# Side-chain changes in a minibinder against RsfS

The ribosomal silencing factor RsfS of Zymomonas mobilis posed a mixed chemical problem: exposed aromatic and aliphatic side chains lay beside acidic loops, and a binder had to cover the former without stranding charges away from water. The starting design was a 73-residue minibinder with two helices. All structures and binding outcomes here were computed, and none was measured.

Target sequence: MPAPSSPRKNQTSFDPEMLLKLVTDSLDDDQALEIATIPLAGKSSIADYMVIASGRSSRQVTAMAQKLADRIKAATGYVSKIEGLPAADWVLLDAGDIIIHLFRPEVRSFYNLERMWGFGDESDQPVSQSVLS

Starting binder: SERARRRSEFIEEFLEIGRDFTEGREELAAENERLKKEMGEEAAGAIILRKRKKLRDKFQERLQKVIEKYRFQ

The two are predicted to dock like this:
């Protein structure tokens, strides 16, 4: 376990790694498809992680977004902002240190965010399911 | 904070692009229905496929510019 059992840091926000686990667990519990995590360290300062996942329908996308926002609030007190709901083909949650994108699969391919952010800053190599790094 | 401000700015730009894209997809869907009635499903599909690729290319170009704006400078 970490050495700081008596934490001296001013922590008014949830640990980003714990938040990431909460986010991915929530999406997995709601049967999201193809959950992808893109660390933004070294790429951008806007957040610590970007998480991308798919739902099978607009209703599932909406439900996953609402449940995720509720679970984050319950665990951390942070009120997430949910955007994009009118069509629910794509929904964005601003959870502070993590930005979450939920898509219908056909819409996800149009955005292609994994390529734009996460794969090959210098080389554009689509490494699919072997992303076990 | 500045990080939260930068994130909000990114999200606003991102949402604007997403709204335009959603509108474009809706327009294509309506056009597809009209073209099906005029020339049949196969001929309409060919035109719509071409227009869908054009919409995708425009959208991805705009999105890439926003993402580059918010990458480390």

Each variant was built from and compared with the reference, the best binder up to that point.

## Ala29 to Lys

Binder Ala29, in the first helix, had no lasting target contact. Lysine seemed to leave predicted affinity slightly higher and was carried forward. It made no lasting contact either, so the contacts did not explain the gain.

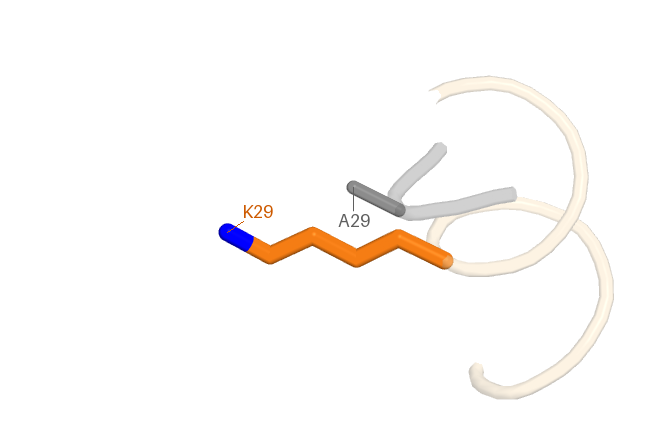
Binder Ala29 to Lys, with the old side chain gray and the new one orange; target residues, blue in other close-ups, are too distant to appear. The close-ups each come from a single predicted structure, whose polar contacts are dashed; only those that persist from model to model count as bonds in the text.

## Thr22 to Lys, Asn32 to Tyr, Phe59 to Val

Of these binder residues, only Phe59 in the second helix engaged the target, at Phe110 and Tyr111. Carrying all three changes, the variant was predicted to bind much like the reference, which stayed. Lys22 formed a salt bridge with target Asp89, Val59 kept both aromatic partners, and Tyr32 remained free. Packing lost elsewhere may have offset the bridge.

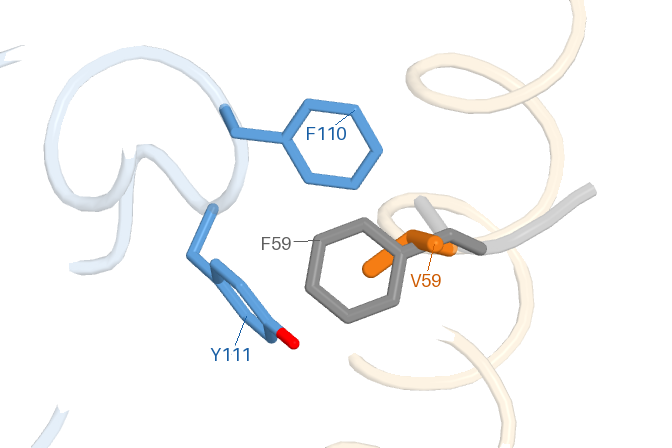
Binder Phe59 to Val, with target Phe110 and Tyr111.

## Arg3 to Lys, Ser8 to Gln, Ile11 to Met

Early in the first helix, binder Arg3 lay against target Ala47 and formed salt bridges with Asp48 and Asp97. Ser8 had no regular partner, while Ile11 covered target Leu92 and Asp94. Against the reference, these changes were predicted to make a far poorer binder. No reliable pose emerged, and no single change could be blamed.

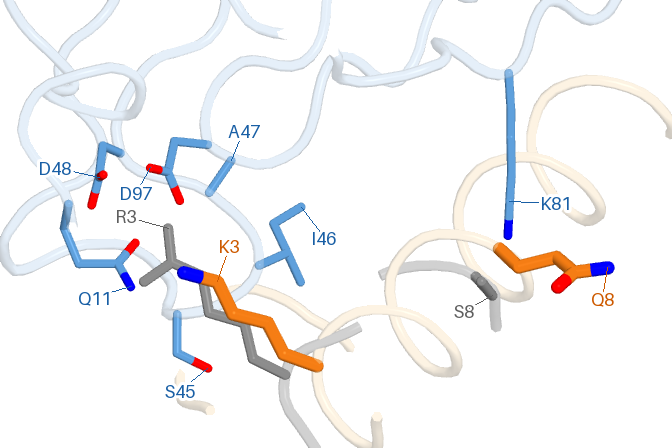
Binder Arg3 to Lys and Ser8 to Gln, with target Asp48, Lys81 and Asp97.

## Arg3 to Asp

Here only Arg3, the partner of target Asp48 and Asp97, changed. Aspartate greatly weakened predicted affinity. The binder could not be placed with confidence, plausibly because a carboxylate would be repelled where arginine had been attracted.

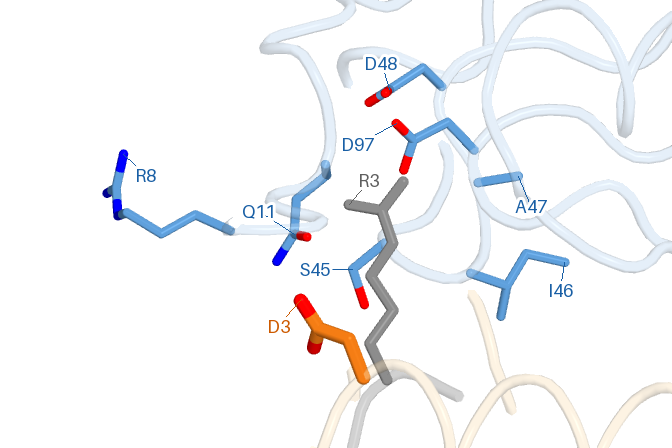
Binder Arg3 to Asp, with target Ala47, Asp48 and Asp97.

## Arg3 to Glu, Gln60 to Tyr, Tyr70 to His

Besides Arg3 and its salt bridges, this variant replaced two residues hydrogen-bonded to the target: Gln60 to the Phe110 backbone, and Tyr70, through its own backbone, to Ser44. With these changes in place, modelled binding was far weaker. There was no trustworthy pose, though charge reversal at position 3 may have sufficed.

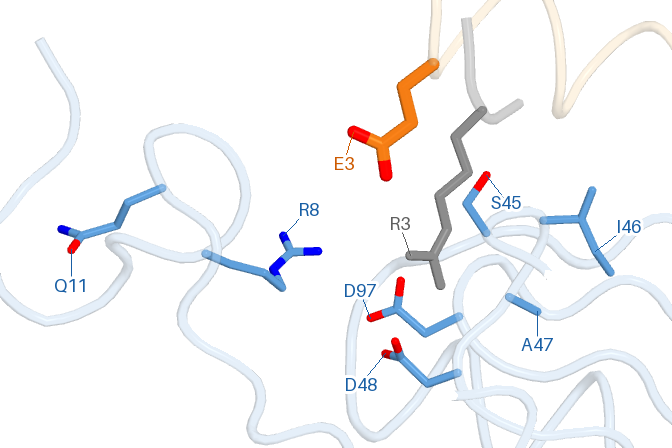
Binder Arg3 to Glu, with target Asp48 and Asp97.

## Arg3 to Glu, Arg7 to Asn, Ile67 to Val

One turn beyond Arg3, binder Arg7 paired with target Asp94 and hydrogen-bonded to the Ile46 and Gly96 backbones. Ile67 rested on target Met116 and Trp117. The variant ranked far below the reference in predicted binding. Its pose was uncertain, but losing both arginines probably undid the charge pairing at this end.

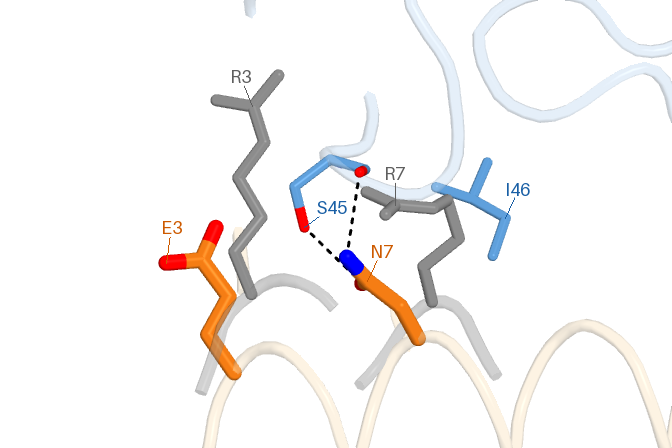
Binder Arg7 to Asn and Arg3 to Glu, the old binder overlaid on the new pose, with target Ser45 and Ile46.

## Phe14 to Leu

Binder Phe14 sat among target Trp90, His101, Tyr111 and Leu113. Leucine appeared to leave computed affinity lower and was dropped. It retained only Trp90, suggesting that the smaller side chain underfilled the site in this pose.

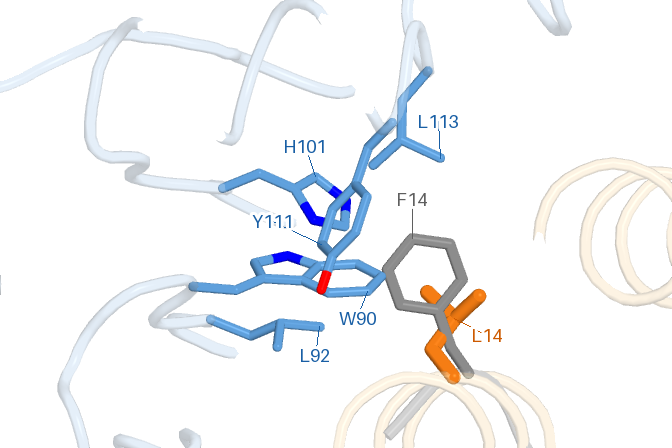
Binder Phe14 to Leu, with target Trp90, His101, Tyr111 and Leu113.

## Leu15 to Ala, Thr22 to Lys, Asn32 to Tyr

Binder Leu15 touched target Glu83 and Trp90, whereas Thr22 and Asn32 lacked stable partners. Carrying these changes, the variant was expected to bind more strongly and became the reference. Ala15 still met target Trp90, Lys22 reached target Ala87 and paired with Asp89, and Tyr32 stayed free. Binder Arg25 also regained a salt bridge to Asp89. Positive charge around that loop may have helped, though no change was isolated.

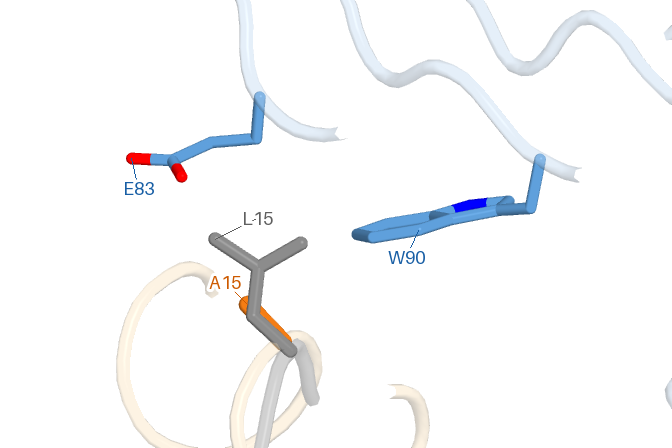
Binder Leu15 to Ala, with target Glu83 and Trp90.

## Gly45 to Leu, Ile67 to Phe, Arg71 to Ile

In the second helix, Gly45 had no settled contact, Ile67 met target Met116 and Trp117, and Arg71 leaned on that same tryptophan. The changes were predicted to make a slightly better binder and were kept. The pose shifted: Leu45 found target Gln129, Phe67 added target Met50, and Ile71 lay against target Leu40 and Ile46. Broader nonpolar coverage was a plausible cause.

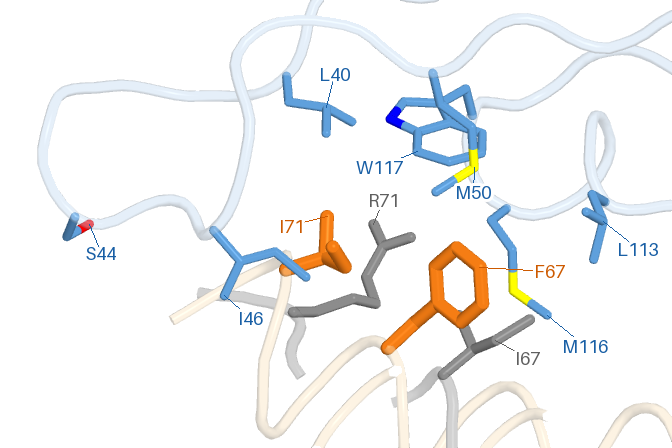
Binder Arg71 to Ile and Ile67 to Phe, with target Leu40, Ile46, Met50, Met116 and Trp117.

## Phe14 to Leu, Arg52 to Met, Lys53 to Asn, Phe59 to Val

Binder Phe14 and Phe59 lay against the target's aromatic residues, Arg52 engaged target Glu106, Phe110 and Asp124, and Lys53 was unengaged. Together the changes improved predicted affinity, giving a new reference. Met52 met Val127 and Val131 in the target's C-terminal tail, and Asn53 hydrogen-bonded to the Val127 backbone. Leu14 touched target Trp90 and Leu92, while Val59 kept target Phe110 and Tyr111. Since Leu14 alone had scored worse, either the tail contacts outweighed its cost or the altered interface suited it better.

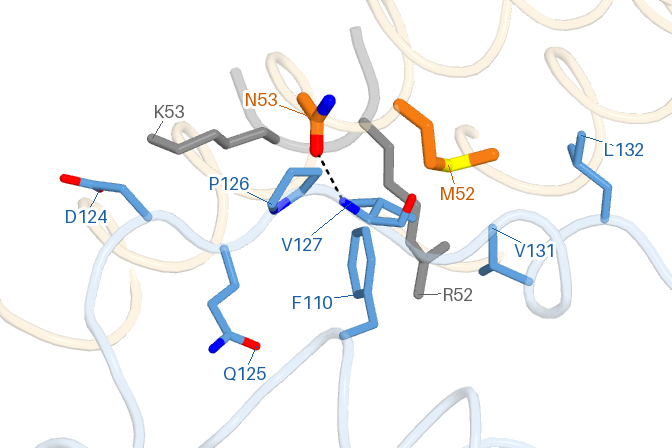
Binder Arg52 to Met and Lys53 to Asn, with target Asp124, Val127 and Val131.

## Lys22 to Arg, Leu49 to Lys, Gln64 to Met

Binder Lys22 lay on target Ala87 and Asp89, Leu49 met target Gln129, and Gln64 grazed target Met116. With the replacements in place, modelled binding was weaker. Arg22 gained a salt bridge to Asp89 and Met64 settled against Met116, but Lys49 only brushed the tail and binder Met52 lost target Val131. Looser tail packing may have outweighed the gains.

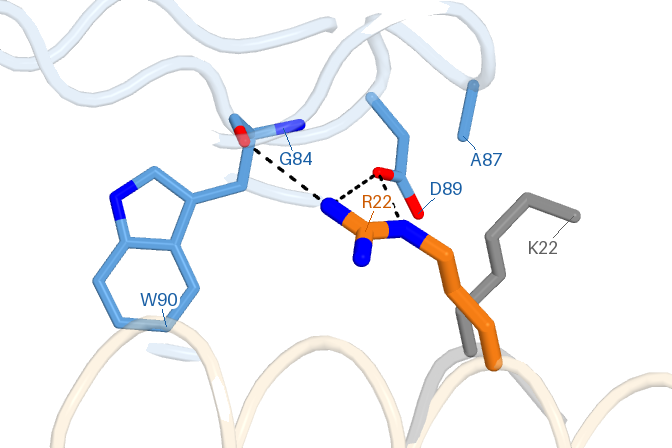
Binder Lys22 to Arg, with target Ala87, Asp89 and Trp90.

## Ile11 to Val, Lys29 to Val, Gln73 to Ser

Binder Ile11 covered target Glu83, Leu92, Asp94 and Ile99. Lys29 touched target Leu132 near Arg104, and terminal Gln73 skimmed target Ser44. The variant ranked alongside the reference in predicted binding and was not adopted. Val11 kept only Glu83 and Leu92, while Val29 and Ser73 made marginal contacts. Less repulsion from target Arg104 may have balanced the lost packing.

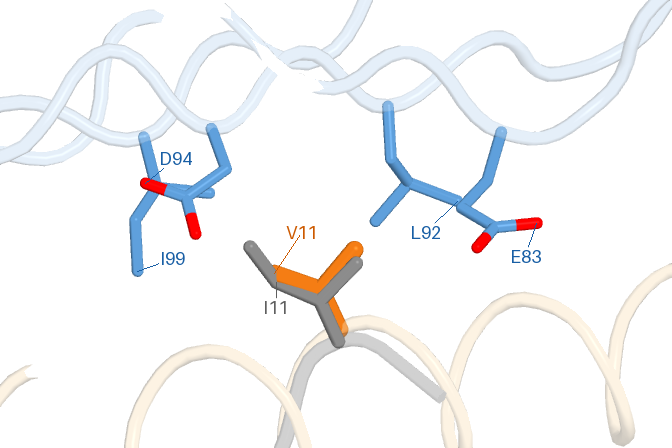
Binder Ile11 to Val, with target Glu83, Leu92, Asp94 and Ile99.

## Lys22 to His

Binder Lys22 rested against target Ala87 and Asp89. Histidine seemed to leave predicted affinity slightly lower. It kept both neighbours and hydrogen-bonded to Asp89, but binder Phe21 lost target Phe110 and Tyr111, which perhaps accounted for the small cost.

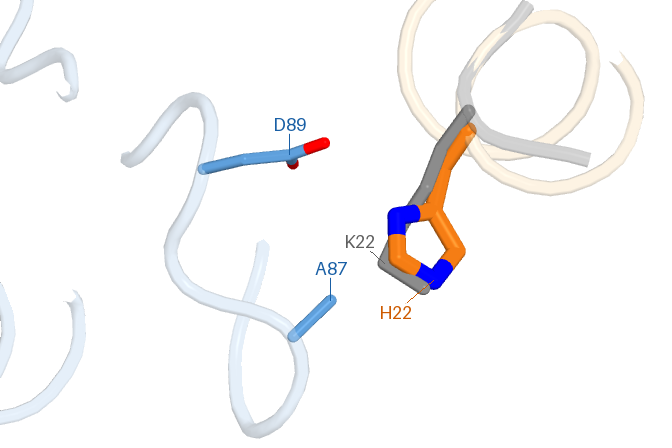
Binder Lys22 to His, with target Ala87 and Asp89.

## Arg3 to Leu, Ile11 to Tyr, Leu14 to Phe, Ile71 to Met

Binder Arg3 held its aspartate pair, Ile11 and Leu14 shared target Leu92, and Ile71 met target Leu40 and Ile46. Carrying these changes, the binder was predicted to be far weaker. Tyr11 added target Lys81, Phe14 added target His101, and Met71 moved to target Lys43 and Trp117. Leu3 could form no salt bridges, a likely contributor to the loss.

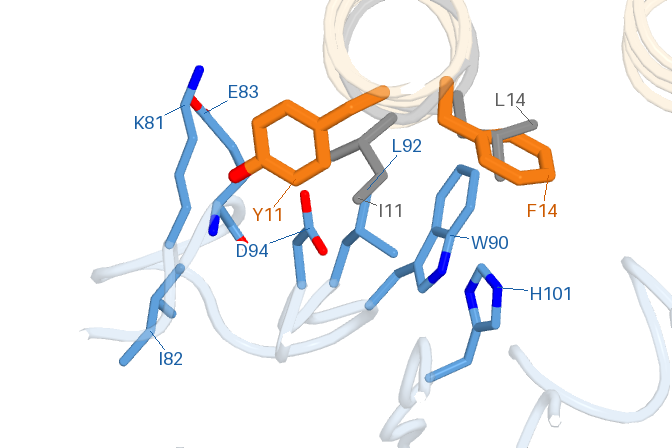
Binder Ile11 to Tyr and Leu14 to Phe, with target Lys81, Glu83, Trp90, Leu92 and His101.

## Arg3 to Phe, Arg25 to Lys, Lys29 to Tyr

Binder Arg3 bridged target Asp48 and Asp97, Arg25 engaged target Asp89, Phe110 and Tyr111, and Lys29 touched target Leu132. Against the reference, the changes were predicted to leave a poorer binder. Phe3 lay against the target's N-terminal segment, Lys25 kept the Asp89 bridge, and Tyr29 scarcely reached Leu132. The new packing apparently did not repay the lost polar contacts.

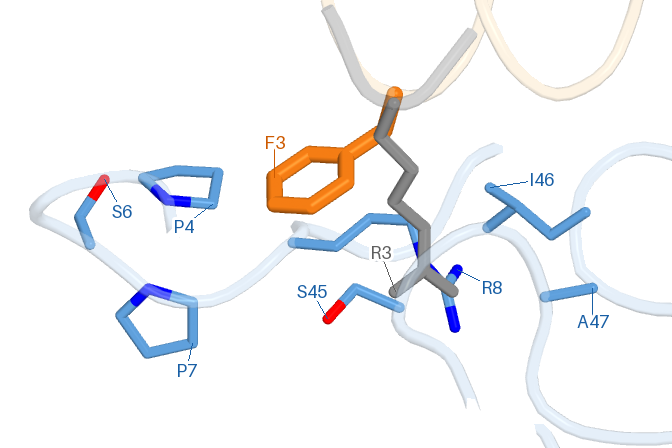
Binder Arg3 to Phe, with target Pro4, Pro7, Arg8 and Ser45.

## Phe21 to Thr, Lys22 to His, Arg25 to Phe

Binder Phe21 lay on target Phe110 and Tyr111, while Lys22 and Arg25 both met target Asp89. Replacing them left computed affinity about where it was, and the reference stood. Thr21 hydrogen-bonded to Tyr111, His22 did so to Asp89, and Phe25 covered target Phe110 and Val131. These contacts may have compensated for the lost salt bridge.

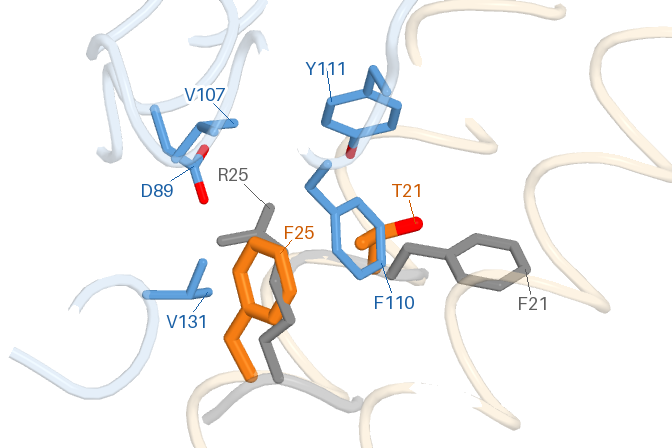
Binder Arg25 to Phe and Phe21 to Thr, with target Asp89, Phe110, Tyr111 and Val131.

## What RsfS asked of a binder

The best design was the variant that added Leu14, Met52, Asn53 and Val59 to the retained Ala15, Lys22, Lys29, Tyr32, Leu45, Phe67 and Ile71. Its interface was confidently modelled, and its predicted binding was far better than that of the start.

Final binder: SERARRRSEFIEELAEIGRDFKEGREELKAEYERLKKEMGEEAALAIILRKMNKLRDKVQERLQKVFEKYIFQ

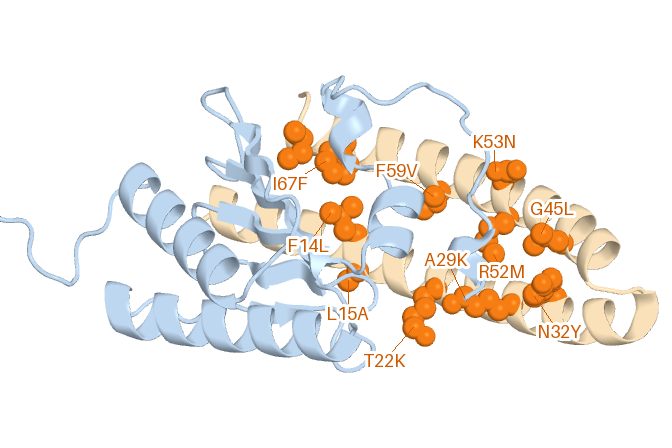
The final complex, with the target pale blue, the binder pale orange and side chains differing from the start as orange spheres.

The predictions favored arginine at binder position 3, facing target Asp48 and Asp97. Every variant replacing it fared worse, although only aspartate was tried alone. Binder Arg7 appeared to play a similar part at target Asp94 but was never tested separately.

They also favored nonpolar side chains at binder positions 10, 11 and 14 over the target's strands, at 59 and 63 around target Tyr111, and at 67, 71 and 72 across target Ile46, Met50 and Trp117. Leu45, Leu49, Met52 and the hydrogen-bonding Asn53 extended the binder's hold to the target's tail. Near target Asp89, basic residues at 22 and 25 suited the models, though a mix of hydrogen bonds and aromatic packing did about as well.

The clearest thing to avoid was an acid at position 3. More tentatively, the predictions argued against charge at 49 and against shrinking position 14 without accompanying changes.